The target is NusB, a bacterial protein that helps RNA polymerase read through transcription terminators. The site is mostly helical, with aromatic and hydrophobic residues such as tyrosine, methionine and isoleucine set among polar and charged ones. All structures and binding outcomes here are computed predictions, and none comes from an experiment.

Target sequence: MSGSSRHLARRAAIQALYQWEMTQQPRLEIEKYFLADDRLKKTDNAYFQELIREIPRLVEDIDSSLLPYIDRDIALIDPIEKAVLRLAAYELIHHAEIPYRVVLNEAIELSRTYGSDNGYRFVNGILDKMGAEVRSIEAAANQ

Starting binder, a 63-residue miniprotein: MEKKKMTEEEFLEIYKEYAKQGTERALAFGLYEALKLTANPDEAEDVFFKFLKKWKKEQKKKQ

Predicted structure:
Amino acid sequence: MSGSSRHLARRAAIQALYQWEMTQQPRLEIEKYFLADDRLKKTDNAYFQELIREIPRLVEDIDSSLLPYIDRDIALIDPIEKAVLRLAAYELIHHAEIPYRVVLNEAIELSRTYGSDNGYRFVNGILDKMGAEVRSIEAAANQ
Amino acid sequence: MEKKKMTEEEFLEIYKEYAKQGTERALAFGLYEALKLTANPDEAEDVFFKFLKKWKKEQKKKQ
């Protein structure tokens, strides 16, 4: 699969995770909305579906993995930045085939696209620390 | 009841009304109300995220 089709899947997943956070609607209802039209034509639909099913299902475990690196109440994190952190943490833990730097670069780009100004620095700081621990063998080899 | 396609200007008026409440949840409520009422929900979402980013910049300048 091309990197651009997965990038589009991540972008759609950020939008869906934002809706999920803001509305508390069931994730399957949100999934139906996103898949019901042509907006996902060039998107890796299977990866999009994985992200919006697995991230909410694992959200307590994902948040627990992020918590050691977060300096504030997770409820106070900007909802877009929270969605980006959750997606990137999920990839760091469950998709070892995606290089650490790709996960970080995609997360920064998503935060710049949808998030607040300078929110990408917050996201980068957290994921840099988490990735160094979760991907310690990969991180050491690239030094 | 027949849903109607909304223009970008109509979506922006909805979001500006909710923006007066001063919270992101109020703006998100405006998105989901627009989705219920329109035949072009993809356009509503695109307008919302463009406005949300601008609105967040404006909130930070006030701090």

The binder meets NusB with its second and third helices. Every swap is made in the binder, and each step is compared with the parent, the best design up to that point.

Step 1 puts histidine in place of Asp42 and tyrosine in place of Lys60, and computed binding drops sharply. In the parent, Asp42 forms a salt bridge with the target's Arg39, while Lys60, further along helix 3, only grazes its Ser116. The variant has no reliable docked structure. Losing the charge pair may matter, but the two swaps cannot be separated.

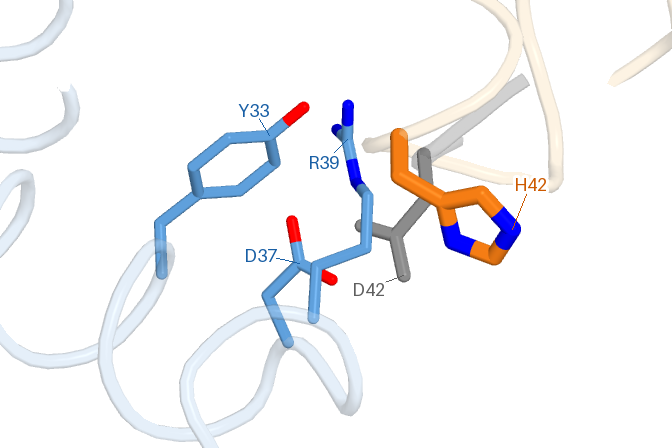
Histidine in place of Asp42 near Tyr33, Asp37 and Arg39, with the old side chain gray, the new one orange and the target's residues blue. In every panel, a dashed line is a polar contact in that particular model; the discussion ignores those that don't recur across predictions.

Step 2 tries tyrosine in place of Lys57, giving a much poorer predicted binder. This helix 3 lysine only brushes the target's Asp117, yet the complex becomes uncertain without it. A positive charge near that aspartate may help, though so faint a contact hardly explains the loss.

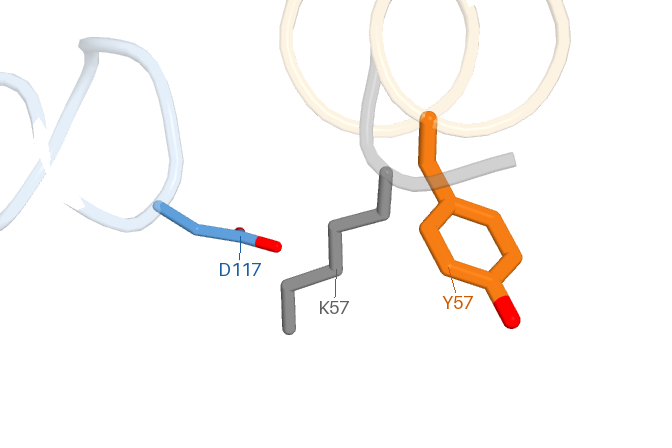
Tyrosine in place of Lys57, with the target's Asp117.

Step 3 has tyrosine in place of both Glu24 and Phe49, and computed binding falls steeply. Glu24, on helix 2, hydrogen-bonds to the target's Tyr18 and lies against its Met22 and Pro79. Phe49, on helix 3, nestles among the target's Gln15, Tyr18, Ile80 and Tyr114. Extra bulk at 24 or a buried hydroxyl at 49 could be why no dependable fit emerges.

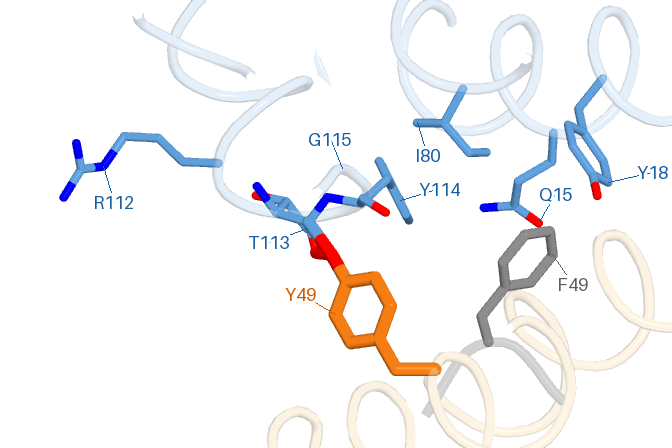
Tyrosine in place of Phe49, with the target's Gln15, Tyr18, Ile80 and Tyr114.

In step 4, glycine in place of Ala28 and methionine in place of Leu35 make a poorer predicted binder, with an unresolved placement. On helix 2, Ala28 rests on the target's Met22 and Leu35 on its Tyr33. Glycine removes a methyl group and tends to loosen helices, while methionine is more flexible than leucine. Either could contribute.

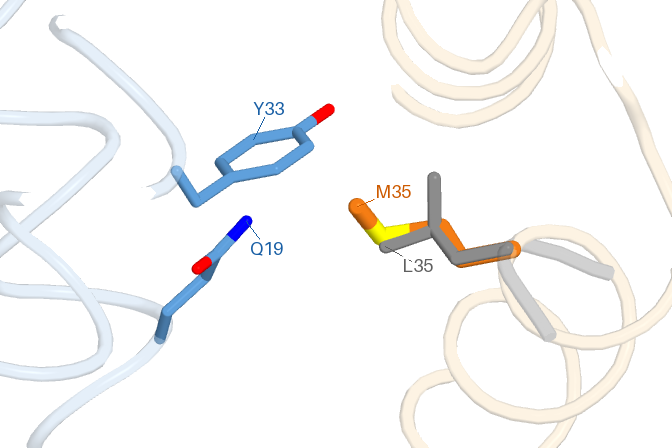
Methionine in place of Leu35, overlaid on the parent's pose, with the target's Gln19 and Tyr33.

With proline in place of Leu52, step 5 sends computed binding far down. Leu52 lies against the target's Tyr18, and the variant finds no convincing position. Proline probably both removes that packing and distorts helix 3, since it cannot donate a backbone hydrogen bond.

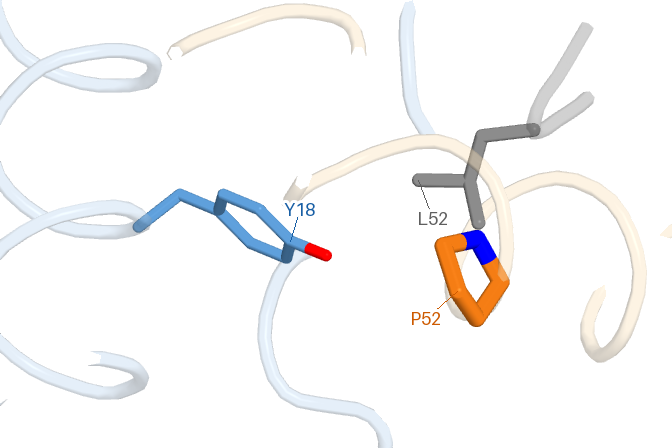
Proline in place of Leu52, overlaid on the parent's pose, with the target's Tyr18.

Step 6, alanine in place of Arg25, yields a far poorer predicted binder. From helix 2, the arginine lies along the target's Met22 and hydrogen-bonds to its backbone. Alanine's short side chain can replace neither interaction, which likely explains why the docking becomes unreliable.

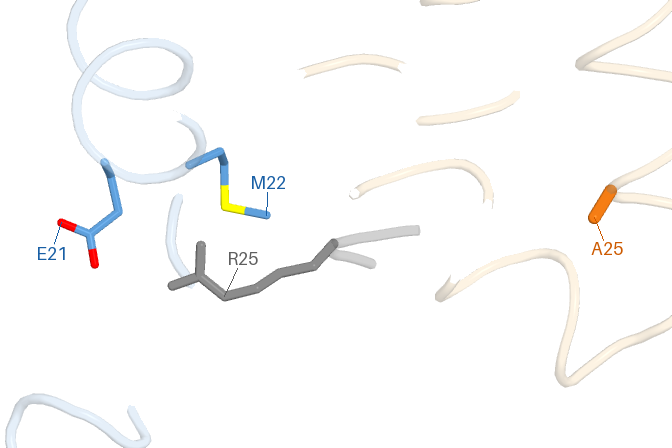
Alanine in place of Arg25, overlaid on the parent's pose, with the target's Glu21 and Met22.

Step 7 combines histidine in place of Phe49 with glutamate in place of Lys60, and computed binding goes down a long way. No trustworthy complex results. Histidine offers a more polar ring to the largely hydrophobic patch around the target's Tyr18 and Ile80, though the charge reversal near its Ser116 may share the blame.

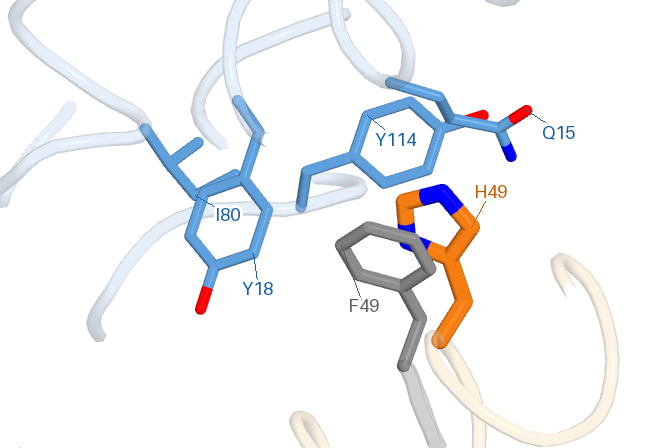
Histidine in place of Phe49, overlaid on the parent's pose, with the target's Gln15, Tyr18, Ile80 and Tyr114.

Step 8 brings leucine in place of Phe49 and serine in place of Lys57, for a much poorer predicted binder. Its placement is uncertain too. Leucine stays hydrophobic but lacks a flat ring to set against the target's tyrosines. However, replacing Lys57 alone was costly in step 2, so the loss need not come from position 49.

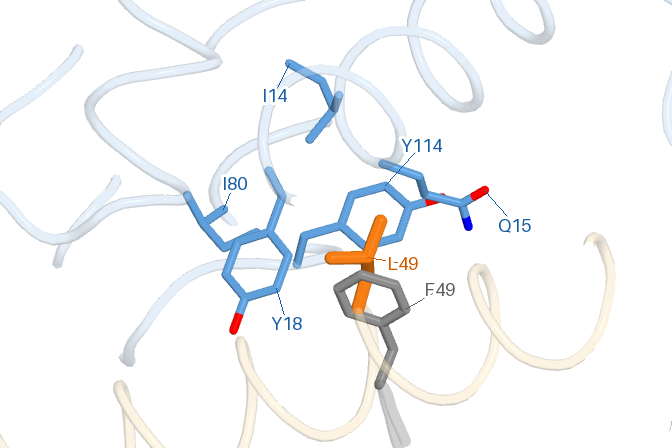
Leucine in place of Phe49, overlaid on the parent's pose, with the target's Ile14, Gln15, Tyr18, Ile80 and Tyr114.

In step 9, glutamine in place of Glu24 lowers computed binding greatly. The swap keeps the shape and removes a negative charge close to the target's Asp78, yet leaves no credible docking. Perhaps the carboxylate's hydrogen bond with the target's Tyr18 is worth more than the repulsion costs.

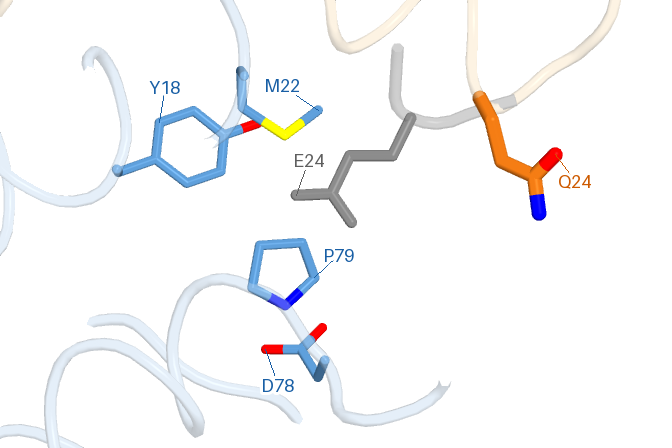
Glutamine in place of Glu24, overlaid on the parent's pose, with the target's Tyr18, Met22, Asp78 and Pro79.

Step 10 pairs threonine in place of Asp42 with leucine in place of Phe48, and the result is a far poorer predicted binder. Threonine cannot form the salt bridge to the target's Arg39, and leucine removes a helix 3 ring that leans on its Tyr18. With no reliable structure, neither swap can be singled out.

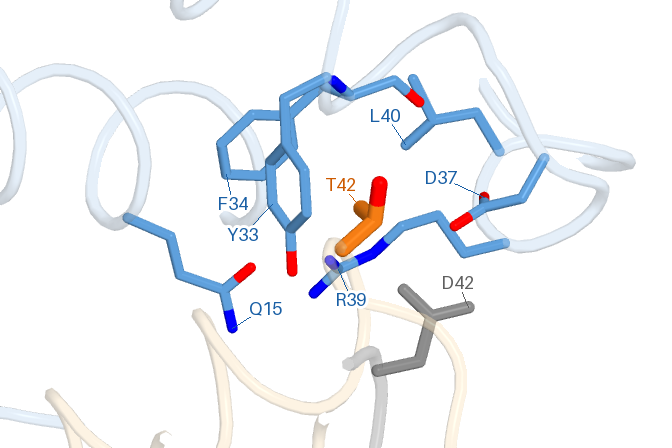
Threonine in place of Asp42, overlaid on the parent's pose, with the target's Tyr33, Phe34, Asp37 and Arg39.

Step 11 sets glutamate in place of Lys54, and computed binding goes up. Neither side chain at this helix 3 position keeps in contact with NusB. Elsewhere, Arg25 gains a hydrogen bond to the backbone of the target's Glu21, Phe29 meets its Thr23, and Pro41 meets its Asp37. The effect seems indirect, possibly through charge balance in a lysine-rich helix. This variant becomes the parent.

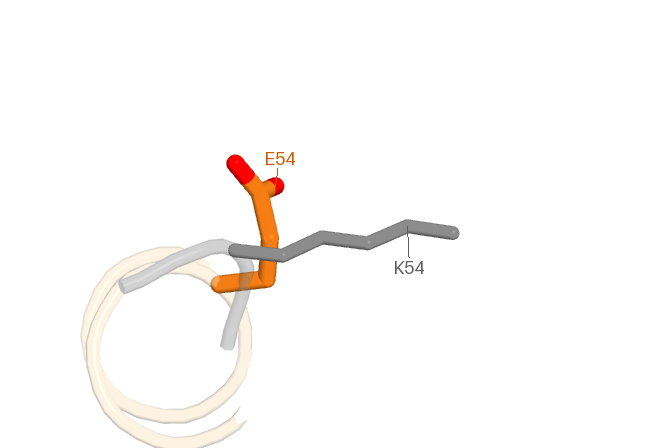
Glutamate in place of Lys54, with no target residue near enough to draw.

Step 12 uses alanine in place of Leu35 and methionine in place of Leu52, making a much poorer predicted binder. The leucines cover the target's Tyr33 and Tyr18, respectively. A shorter side chain at one and a floppier one at the other may weaken both patches, and the complex is no longer well defined.

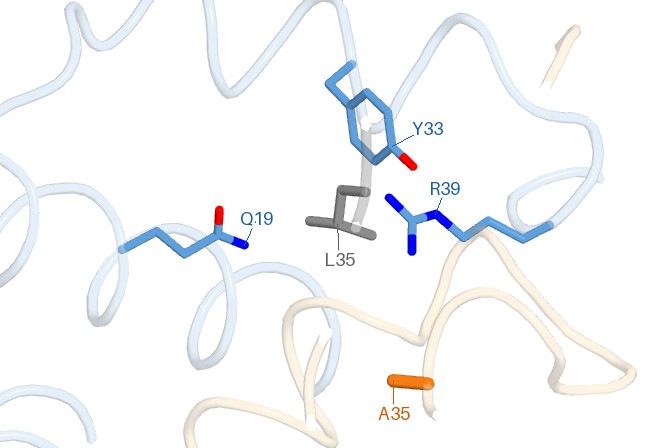
Alanine in place of Leu35, overlaid on the parent's pose, with the target's Gln19, Tyr33 and Arg39.

For step 13, with glycine in place of Ala28 and methionine in place of Phe29, computed binding goes down. Ala28 sits against the target's Tyr18 and Met22, whereas glycine only skims its Tyr18 and Thr23. Methionine preserves Phe29's contact with that threonine. Tyr32 also reaches it, but Leu31 and Pro41 lose the target's Gln19 and Asp37. Glycine is the likelier culprit, although it is never tested alone.

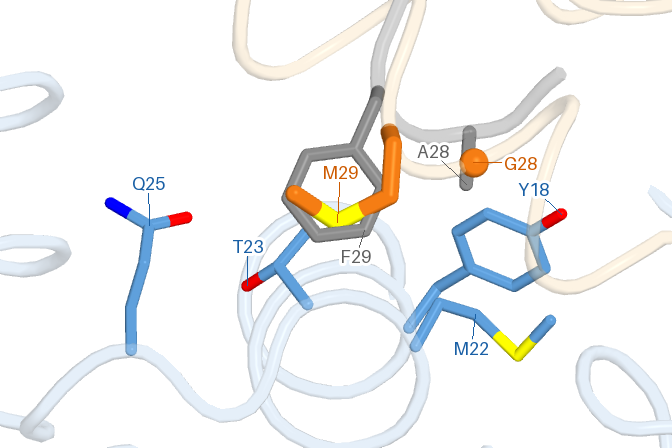
Glycine in place of Ala28 and methionine in place of Phe29, with the target's Tyr18, Met22, Thr23 and Gln25.

Step 14 introduces leucine in place of Thr38 and tyrosine in place of Lys53, and the variant is a far poorer predicted binder. Thr38 is a loop residue with no lasting target contact, while Lys53 hydrogen-bonds from helix 3 to the backbone of the target's Arg112. Losing that bond could explain the uncertain docking, as could a disturbed loop.

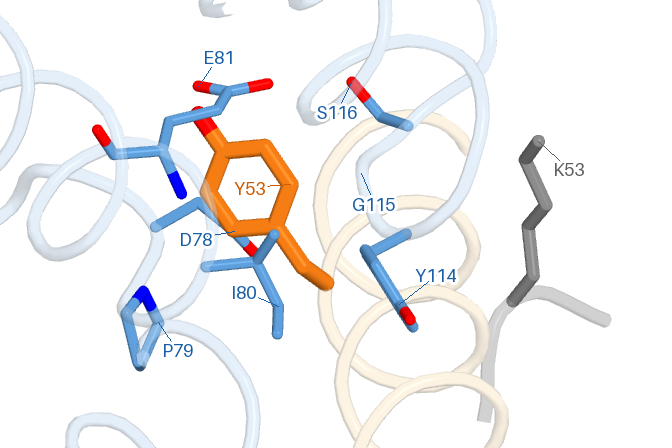
Tyrosine in place of Lys53, overlaid on the parent's pose, with the target's Asp78, Ile80, Tyr114 and Ser116.

Step 15 has glutamate in place of Phe29 and tyrosine in place of Glu45, and computed binding rises sharply. Glu45, on helix 3, touches the target's Gln15 and Phe34 and forms a salt bridge with its Arg39. Tyrosine gives up the bridge but keeps contact with all three, adds the target's Tyr33 and Gln19, and hydrogen-bonds to the latter. Glu29 only grazes the target's Met22 and Thr23.

Elsewhere, Ala28 leaves the target's Tyr18, Tyr32 loses a hydrogen bond to its Gln25, and Lys57 loses a salt bridge to its Asp117. A ring with a polar tip, suited to this mix of aromatics and amides, plausibly drives the gain, but the swaps are not tested apart. Both carry forward.

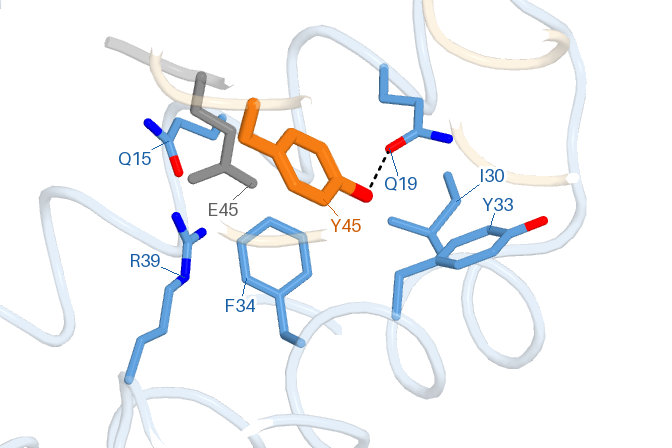
Tyrosine in place of Glu45, with the target's Gln15, Gln19, Tyr33, Phe34 and Arg39.

In step 16, lysine in place of both Tyr32 and Glu43 gives a better predicted binder. Tyr32, on helix 2, touches the target's Gln25 and hydrogen-bonds to the target's Glu29. Lysine drops that bond and lies along the target's Thr23 and Gln25. Position 43, on helix 3, has no steady contact before or after. Added positive charge may help, but the contacts leave the cause open. Both lysines join the parent.

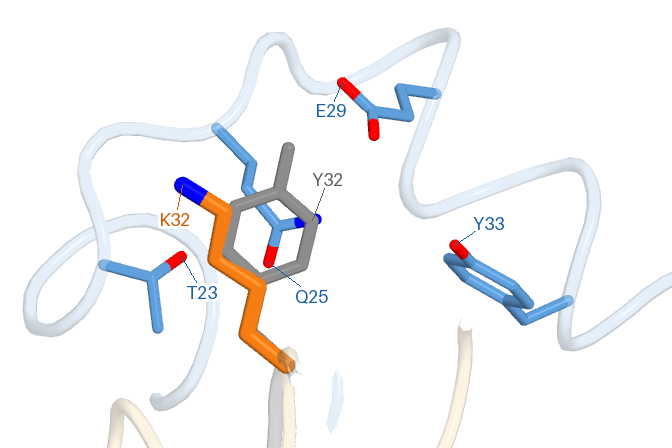
Lysine in place of Tyr32, with the target's Thr23, Gln25, Glu29 and Tyr33.

Step 17 tries asparagine in place of Asp42 and leucine in place of Lys57, and computed binding is essentially unchanged. In this parent, Asp42 touches the target's Arg39 and makes a backbone hydrogen bond with it, without a salt bridge. Asparagine keeps the contact, while the bond shifts to the target's Asp37, which it also touches. Leucine, like lysine, just brushes the target's Asp117. Both charges appear dispensable here, despite the earlier losses at these positions. The parent stays.

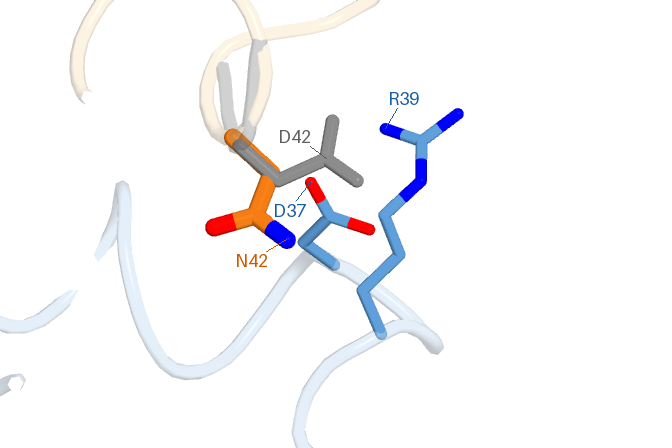
Asparagine in place of Asp42, with the target's Asp37 and Arg39.

The best design comes from step 16 and carries Glu29, Lys32, Lys43, Tyr45 and Glu54. It is a far better predicted binder than the start, with a confidently modelled interface.

Final sequence: MEKKKMTEEEFLEIYKEYAKQGTERALAEGLKEALKLTANPDKAYDVFFKFLKEWKKEQKKKQ

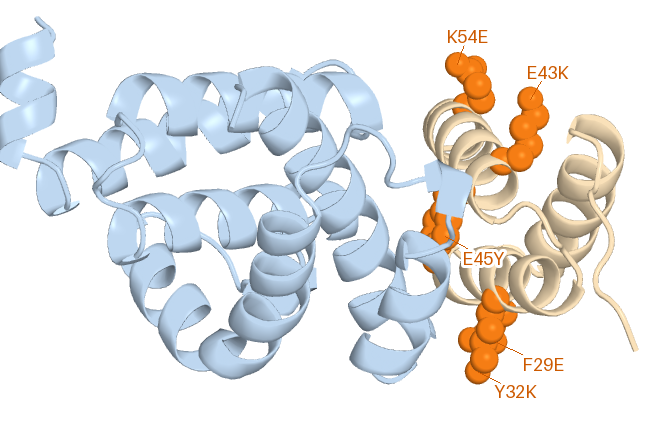
The whole final complex, with the target pale blue, the binder pale orange and the side chains that differ from the start as orange spheres.

The predictions favor a binder that surrounds NusB's Tyr18, with a glutamate at 24 to hydrogen-bond to it and hydrophobic Phe48, Phe49 and Leu52 against it. They also favor tyrosine at 45 among the target's Gln15, Gln19, Tyr33 and Phe34, with Leu35 on that same Tyr33 and Ala28 on its Met22. Long basic side chains line the edges: Arg25 and Lys53 bond to the target's backbone, Lys32 lies along its Thr23 and Gln25, and Lys56 pairs with its Asp78, a contact no swap probes.

The clearest things to avoid are neutralizing Glu24, truncating Arg25 and putting proline at 52. Glycine at 28 and replacements for Leu35, Phe48, Phe49 or Lys53 also fare badly in the predictions, though only ever alongside another swap. Positions 42 and 57 appear more tolerant in the improved design, and even a position away from the interface, such as 54, can raise computed binding.